# A minibinder against a glutaredoxin family protein from unclassified Porticoccaceae

Target sequence: MRTAVLYIGTACHLCDFAKKILEPIFESKEWDLKKVNINTSDTLREKYGNSIPVVSFPSGKEKGWPFTESQIRDLVKSEDESIYN

Starting binder sequence: GESEEILDKIKEIAKEIEEENPEYKNFAEYIRSAVEDIKEEGEITKKQVEFIIEIVNSLKVKDEEKKEEILELLQELKALA

The predicted pose of the binder on its target:
């Protein structure tokens, strides 16, 4: 099972939009979506504090807000294809 | 048709925003993807357009005039939906 990480913040309204897009996609595939609040780490706040929400994939690819369902499905497909290479 | 012309205008404005300031590449890619999704579905729903309006409203775009033009075109598209 592959895991994507959604970096979020406390009381983040854009993160709510991102969740609405991402949760159905990963529920319909054999992927897990882990949500990480950047305020739990000084390192995460420094890296993502001005860019949340951001979704990160196992390859190291990241996609920042805004994004469409289609863009995320293409990234998931690209991650799945990288396994076969 | 009238809907397709509106969608093409939205894409063109997004392209102009990116050309003026490359930091908006992600915004422009979002708009192009959203427009293509609408074209591929063959039928436009008000909910689909409302979600895009909410997202665009939530974003800070330096060129506020072009952002407002996109929002106006999205409202026209919603009225046709």
């Amino acid at each position: 099972m592959r895991t994507a990480v959604l970096y979020i913040g406390t009381a983040c309204h854009l993160c709510d939009f991102a969740k609405k897009i991402l949760e159905p996609i990963f529920e319909s595939k054999e992927w897990d979506l882990k949500k990480v609040n950047i305020n739990t780490s000084d390192t995460l706040r420094e890296k993502y504090g001005n860019s949340i929400p951001v979704v990160s994939f196992p390859s190291g690819k990241e996609k920042g807000w805004p994004f469409t369902e289609s863009q995320i499905r293409d990234l998931v497909k690209s991650e799945d294809e990288s396994i076969y290479n | 048709g009238e809907s397709e012309e509106i969608l093409d205008k939205i894409k063109e404005i997004a392209k102009e925003i990116e050309e003026e300031n490359p930091e908006y590449k992600n915004f422009a890619e979002y708009i192009r993807s959203a427009v293509e999704d609408i074209k591929e579905e063959g039928e436009i729903t008000k909910k689909q357009v409302e979600f895009i309006i909410e997202i665009v409203n939530s974003l800070k775009v330096k060129d506020e005039e072009k952002k407002e033009e996109i929002l106006e075109l999205l409202q026209e598209l919603k009225a046709l939906a």

All structures here were computed, and every effect on binding is a prediction drawn from the modelled interface rather than a measurement.

## Around target L14 and F17

The first step, F51L in binder helix 3, seemed to hurt predicted binding. The phenylalanine had rested against target F17 and I21, whereas leucine only grazed F17. The smaller side chain probably could not span this hydrophobic patch, and the starting design remained the current lead.

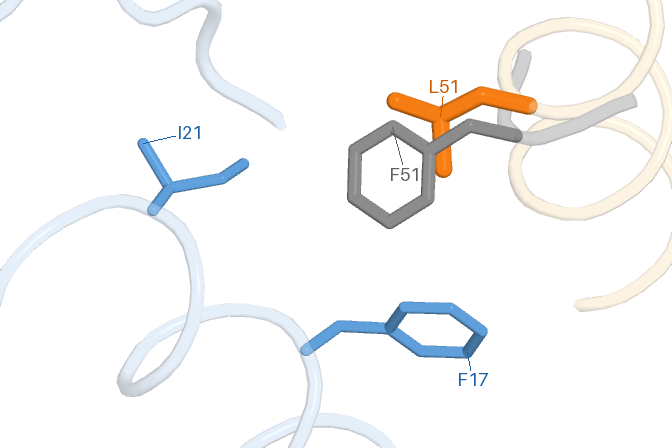
F51L beside target F17 and I21, with the old side chain gray, the new one orange and target residues blue. In every panel, a dashed line is a polar contact in that particular model; the text counts only contacts that most of the models share.

Next came N26G and F27Y in helix 2, and predicted binding improved. N26 had hydrogen-bonded to target K63 and the backbone of G64 and W65; glycine made a backbone hydrogen bond to W65. F27 had only brushed target P66, but in a shifted pose Y27 lay against target L14 and F17.

Binder E29 gave up its salt bridge to target K63 and backbone hydrogen bond to Q71 for contact with P66, while binder Y30 moved from target P66 to I21 and W65. Neither swap could be credited alone, and both were carried forward in the current lead.

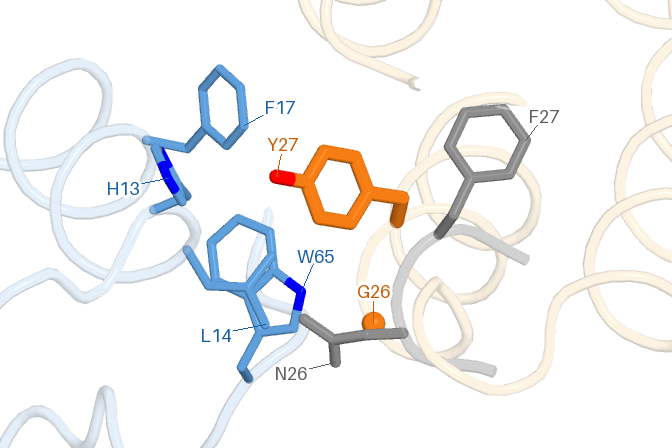
N26G and F27Y with target H13, L14, F17 and W65, the old binder overlaid on the new pose.

Q48T, in helix 3, appeared inconsequential for predicted binding. Neither side chain made lasting contact with the target, which probably explained the indifference. Q48 was kept.

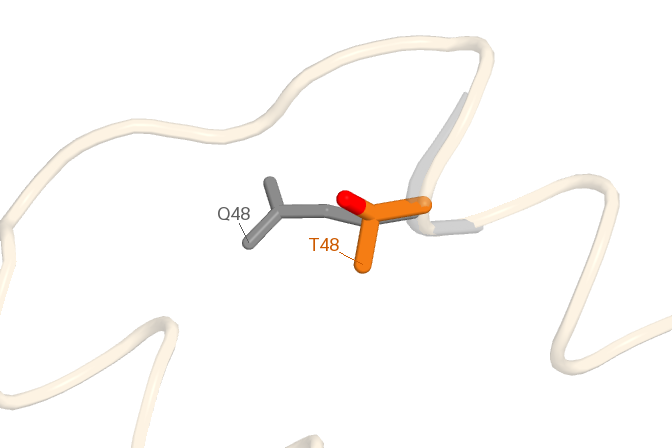
Q48T, with no target residue near enough to draw.

For G26N with F51L, the takeaway was a large deterioration in computed binding. Asparagine kept the backbone bond to target W65 and added contact with L14 and W65. F51 had by now covered target F17, K20 and I21, of which leucine reached only F17. Binder Y30 gained target F17 as Y27 lost it, and binder S33 lost its hydrogen bond to target Q71. The leucine echoed the first step, but the blame could not be divided. Both swaps were dropped.

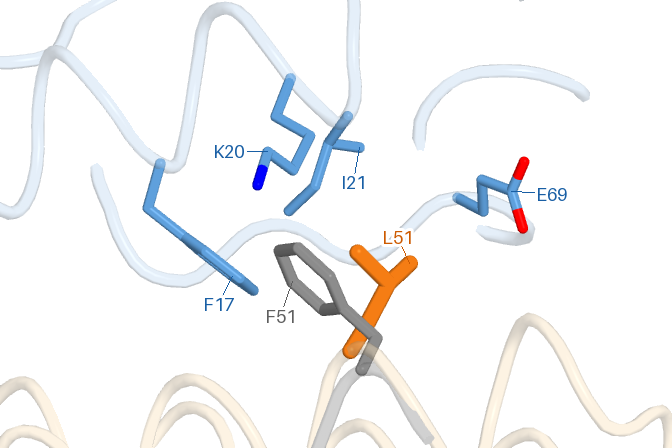
F51L with target F17, K20, I21 and E69.

With Y27I and D37N, both in helix 2, expected affinity worsened sharply. Isoleucine still met target L14 and F17, as tyrosine had. Aspartate had sat against target T68 and hydrogen-bonded to it, while asparagine merely skimmed T68 and S70; the bond from binder S33 to target Q71 also vanished. Losing these polar anchors may have mattered, although Y27I could have contributed. The current lead stood.

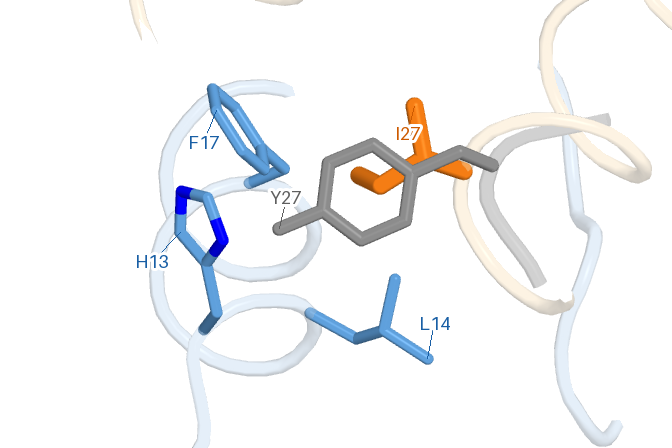
Y27I with target H13, L14 and F17.

## Around target K20 and I21

E54F was tried in helix 3, and modelled binding dropped steeply. The glutamate had lain along target F17 and K20 and formed a salt bridge with the lysine. The variant could not be placed reliably on the target and was discarded. A ring might suit F17, but it could not replace the charge pairing with K20.

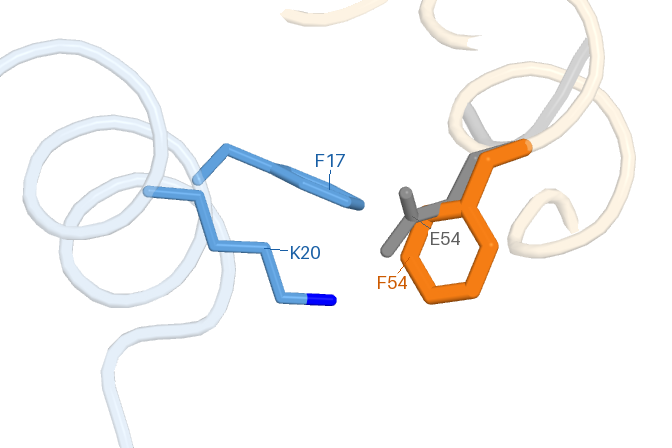
E54F near target F17 and K20, overlaid on the current lead's pose.

Y30T, in helix 2, seemed to hurt predicted binding badly, leaving no dependable binding mode. Tyrosine had reached target I21, W65 and T68, a spread that the short, branched threonine was unlikely to cover. Y30 stayed.

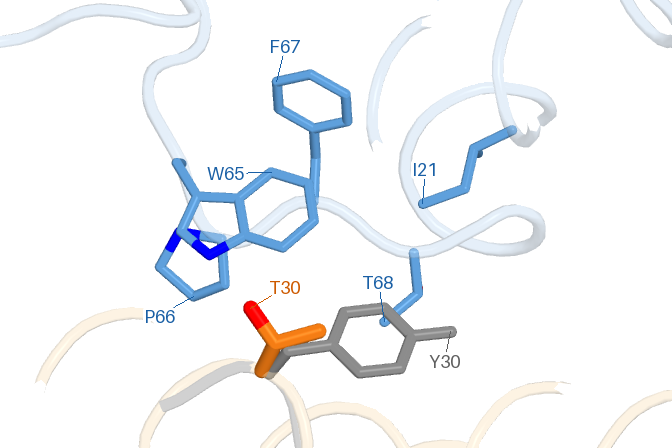
Y30T near target I21, W65, P66, F67 and T68, overlaid on the current lead's pose.

When F51K and I55F were combined in helix 3, computed binding worsened greatly. F51 had covered target F17, K20 and I21, with binder I55 also against F17, but the variant's placement was uncertain. A charge on the hydrophobic patch or crowding by the new ring could have been responsible. Neither swap was kept.

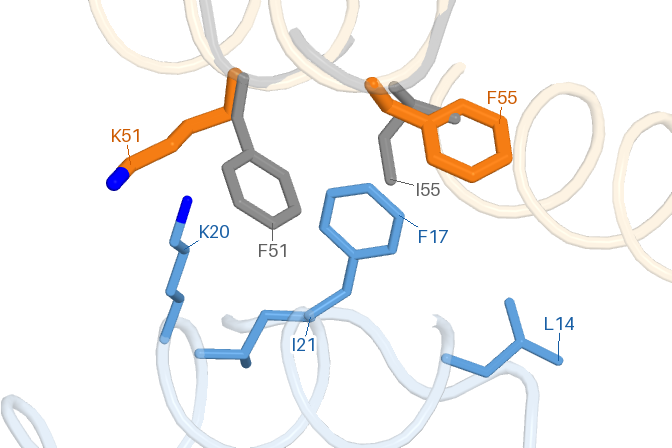
F51K and I55F near target L14, F17, K20 and I21, overlaid on the current lead's pose.

## The binder's acidic side chains

D37Q appeared strongly detrimental to predicted binding, and no trustworthy pose emerged. Glutamine is longer than aspartate and uncharged, so it may have been unable to reproduce the close hydrogen bond to target T68. Together with the weakened contact seen for D37N, this suggested that the carboxylate mattered, and D37 was retained.

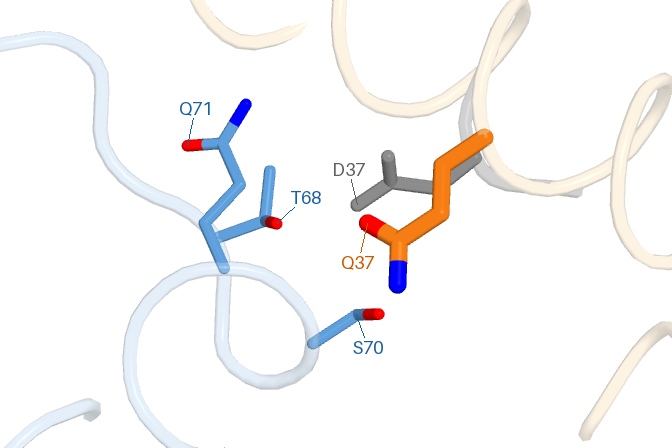
D37Q near target T68, S70 and Q71, overlaid on the current lead's pose.

The verdict on E29D with E54L was a severe decline in computed binding, with the binder's position unresolved. The shorter aspartate might have fallen short of target P66, which E29 had touched from helix 2. Leucine, meanwhile, could not form the salt bridge to target K20. The pair was set aside.

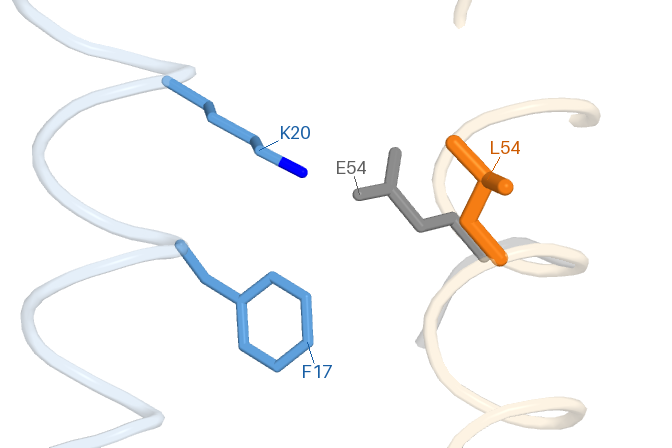
E54L near target F17 and K20, overlaid on the current lead's pose.

After E29L and E54V, expected affinity was also much worse, again without a reliable pose. Leucine could in principle have rested on target P66, but valine offered no charge for target K20. Every replacement of E54 had removed that pairing, making it a plausible common cause and leaving the effect of position 29 unknown. Both glutamates stayed.

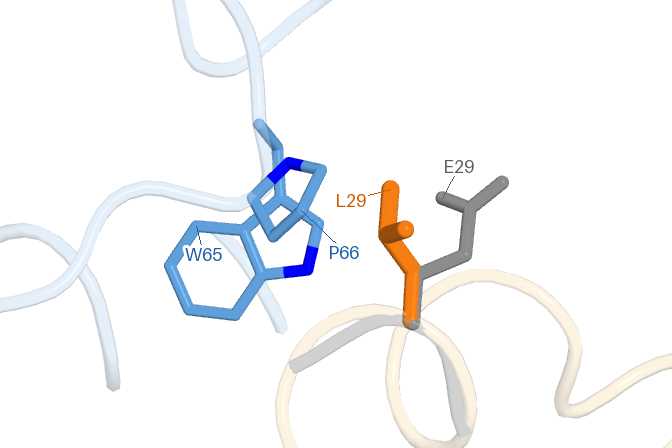
E29L near target W65 and P66, overlaid on the current lead's pose.

## The binder's aromatic side chains

F51K was then tried alone, and modelled binding fell heavily, with no settled placement. Lysine put a positive charge where the ring had met target F17, I21 and the likewise positive K20, probably a poor match on both grounds. This swap was sufficient for a loss like that seen alongside I55F, so the effect of I55F remained unknown. F51 was kept.

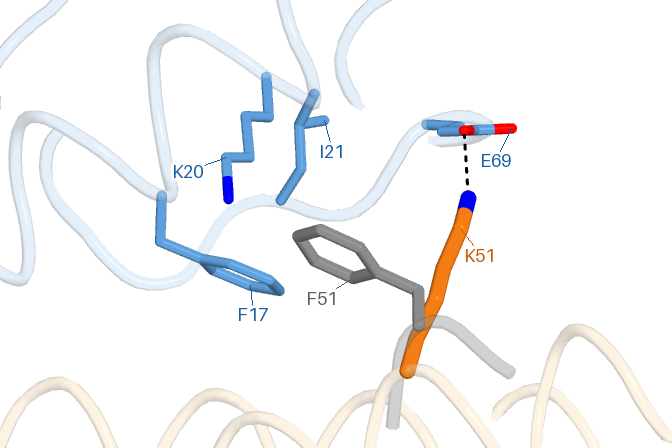
F51K with target F17, K20, I21 and E69.

Y30F with A34I, both in helix 2, seemed very harmful to predicted binding. Y30 had contacted target I21, W65 and T68, and binder A34 had just reached T68. The variant gave no credible pose, so the missing hydroxyl could not be distinguished from possible crowding by isoleucine. The current lead was unchanged.

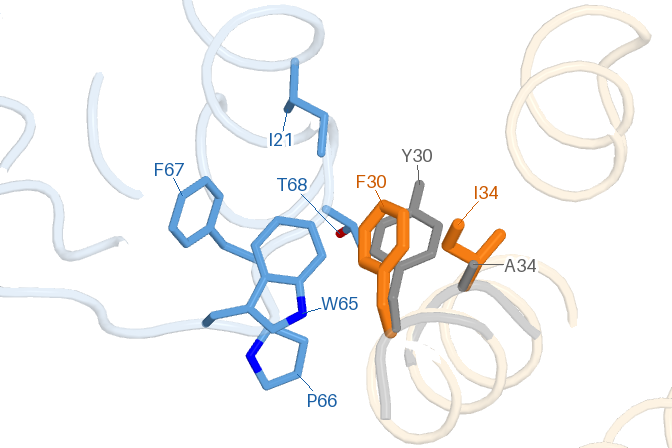
Y30F and A34I near target I21, W65, P66, F67 and T68, overlaid on the current lead's pose.

## Helix 2 and the target loop around W65

With G26V, computed binding worsened. Valine preserved the backbone hydrogen bond to target W65 and added contact with L14 and W65, while binder S58 gained target F17. However, the hydrogen bonds from binder S33 and E41 to target Q71 and S70, respectively, were lost, as was the packing of binder E54 against target K20. As with asparagine, a side chain here may have nudged the helix away from its other partners. Glycine stayed.

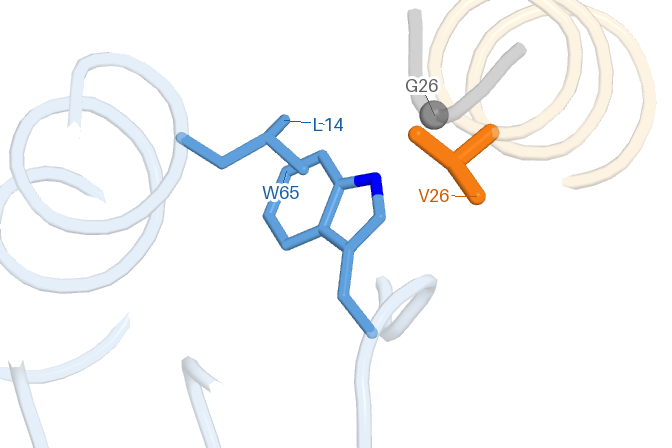
G26V with target L14 and W65.

Y27W with E29M appeared highly detrimental to predicted binding. Y27 had fitted against target L14 and F17, and binder E29 against target P66, but the variant could not be positioned with confidence. Tryptophan may have been too bulky, though methionine's share was unknown. Both were rejected.

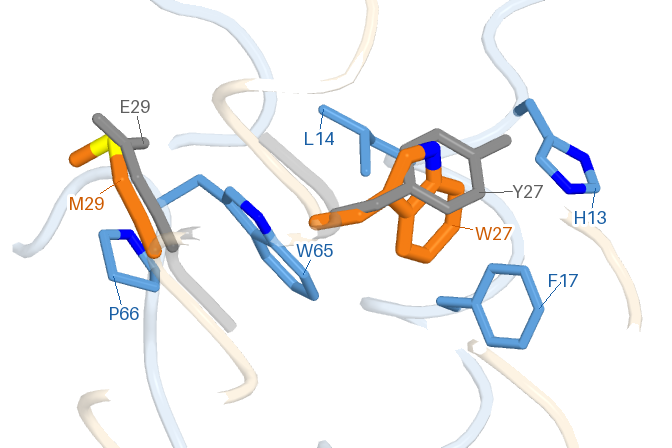
Y27W and E29M with target H13, L14, F17, W65 and P66.

For Y30F alone, the result was a steep deterioration in computed binding and no dependable pose. Removing the hydroxyl was therefore enough, without A34I. The contacts did not explain this, since Y30 had shown no hydrogen bond to the target. With the threonine result, it suggested a need for both ring and hydroxyl, and tyrosine was retained.

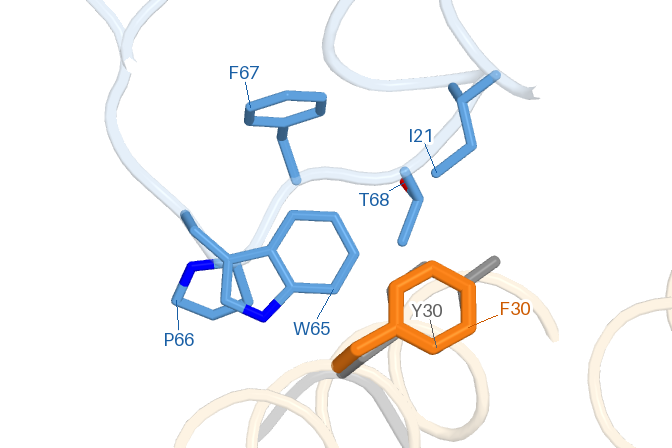
Y30F with target I21, W65, P66, F67 and T68.

With S33N, in helix 2, expected affinity improved. Like serine, asparagine rested on target P66 and hydrogen-bonded to Q71. Binder Y30 exchanged target I21 for P66, and binder K47 in helix 3 gained a salt bridge to target E69. The longer amide may have kept its bond while letting the binder settle more favorably. The swap was carried forward.

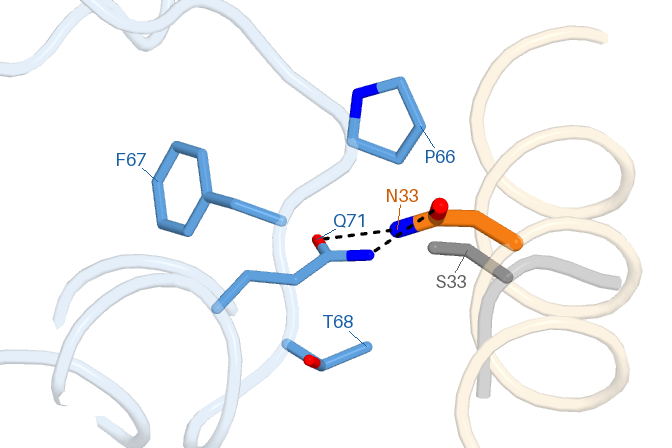
S33N with target P66, F67, T68 and Q71.

## The interface as a whole

The best design carried N26G, F27Y and S33N. It had a confidently modelled interface and was predicted to bind far better than the starting design.

Final binder sequence: GESEEILDKIKEIAKEIEEENPEYKGYAEYIRNAVEDIKEEGEITKKQVEFIIEIVNSLKVKDEEKKEEILELLQELKALA

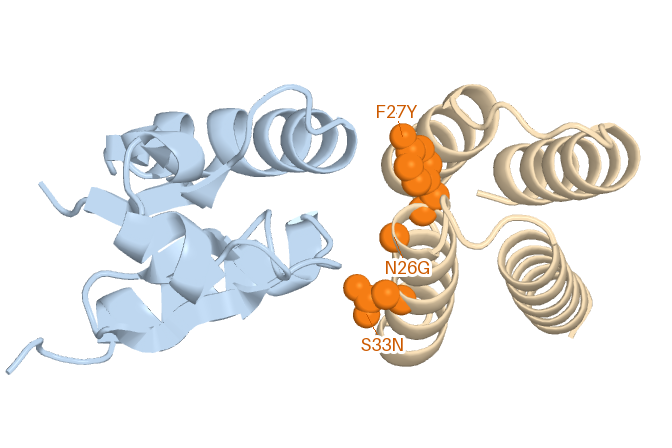
The final complex, with the target pale blue, the binder pale orange and side chains that differ from the start as orange spheres.

The predictions favored hydrophobic cover for target L14, F17 and I21, supplied by binder Y27, F51 and I55, with a negative charge at binder position 54 to meet target K20. Along the target's W65 to T68 loop, they favored glycine at binder position 26, tyrosine at 30 and aspartate at 37, with E29 resting on target P66. Asparagine at binder position 33 suited target Q71. Binder E41 and K47 paired with target S70 and E69, respectively, although neither was varied.

The changes to avoid, by these predictions, were shrinking or charging binder F51, making E54 hydrophobic, replacing D37 with an amide, adding bulk at G26, and taking either the ring or the hydroxyl from Y30.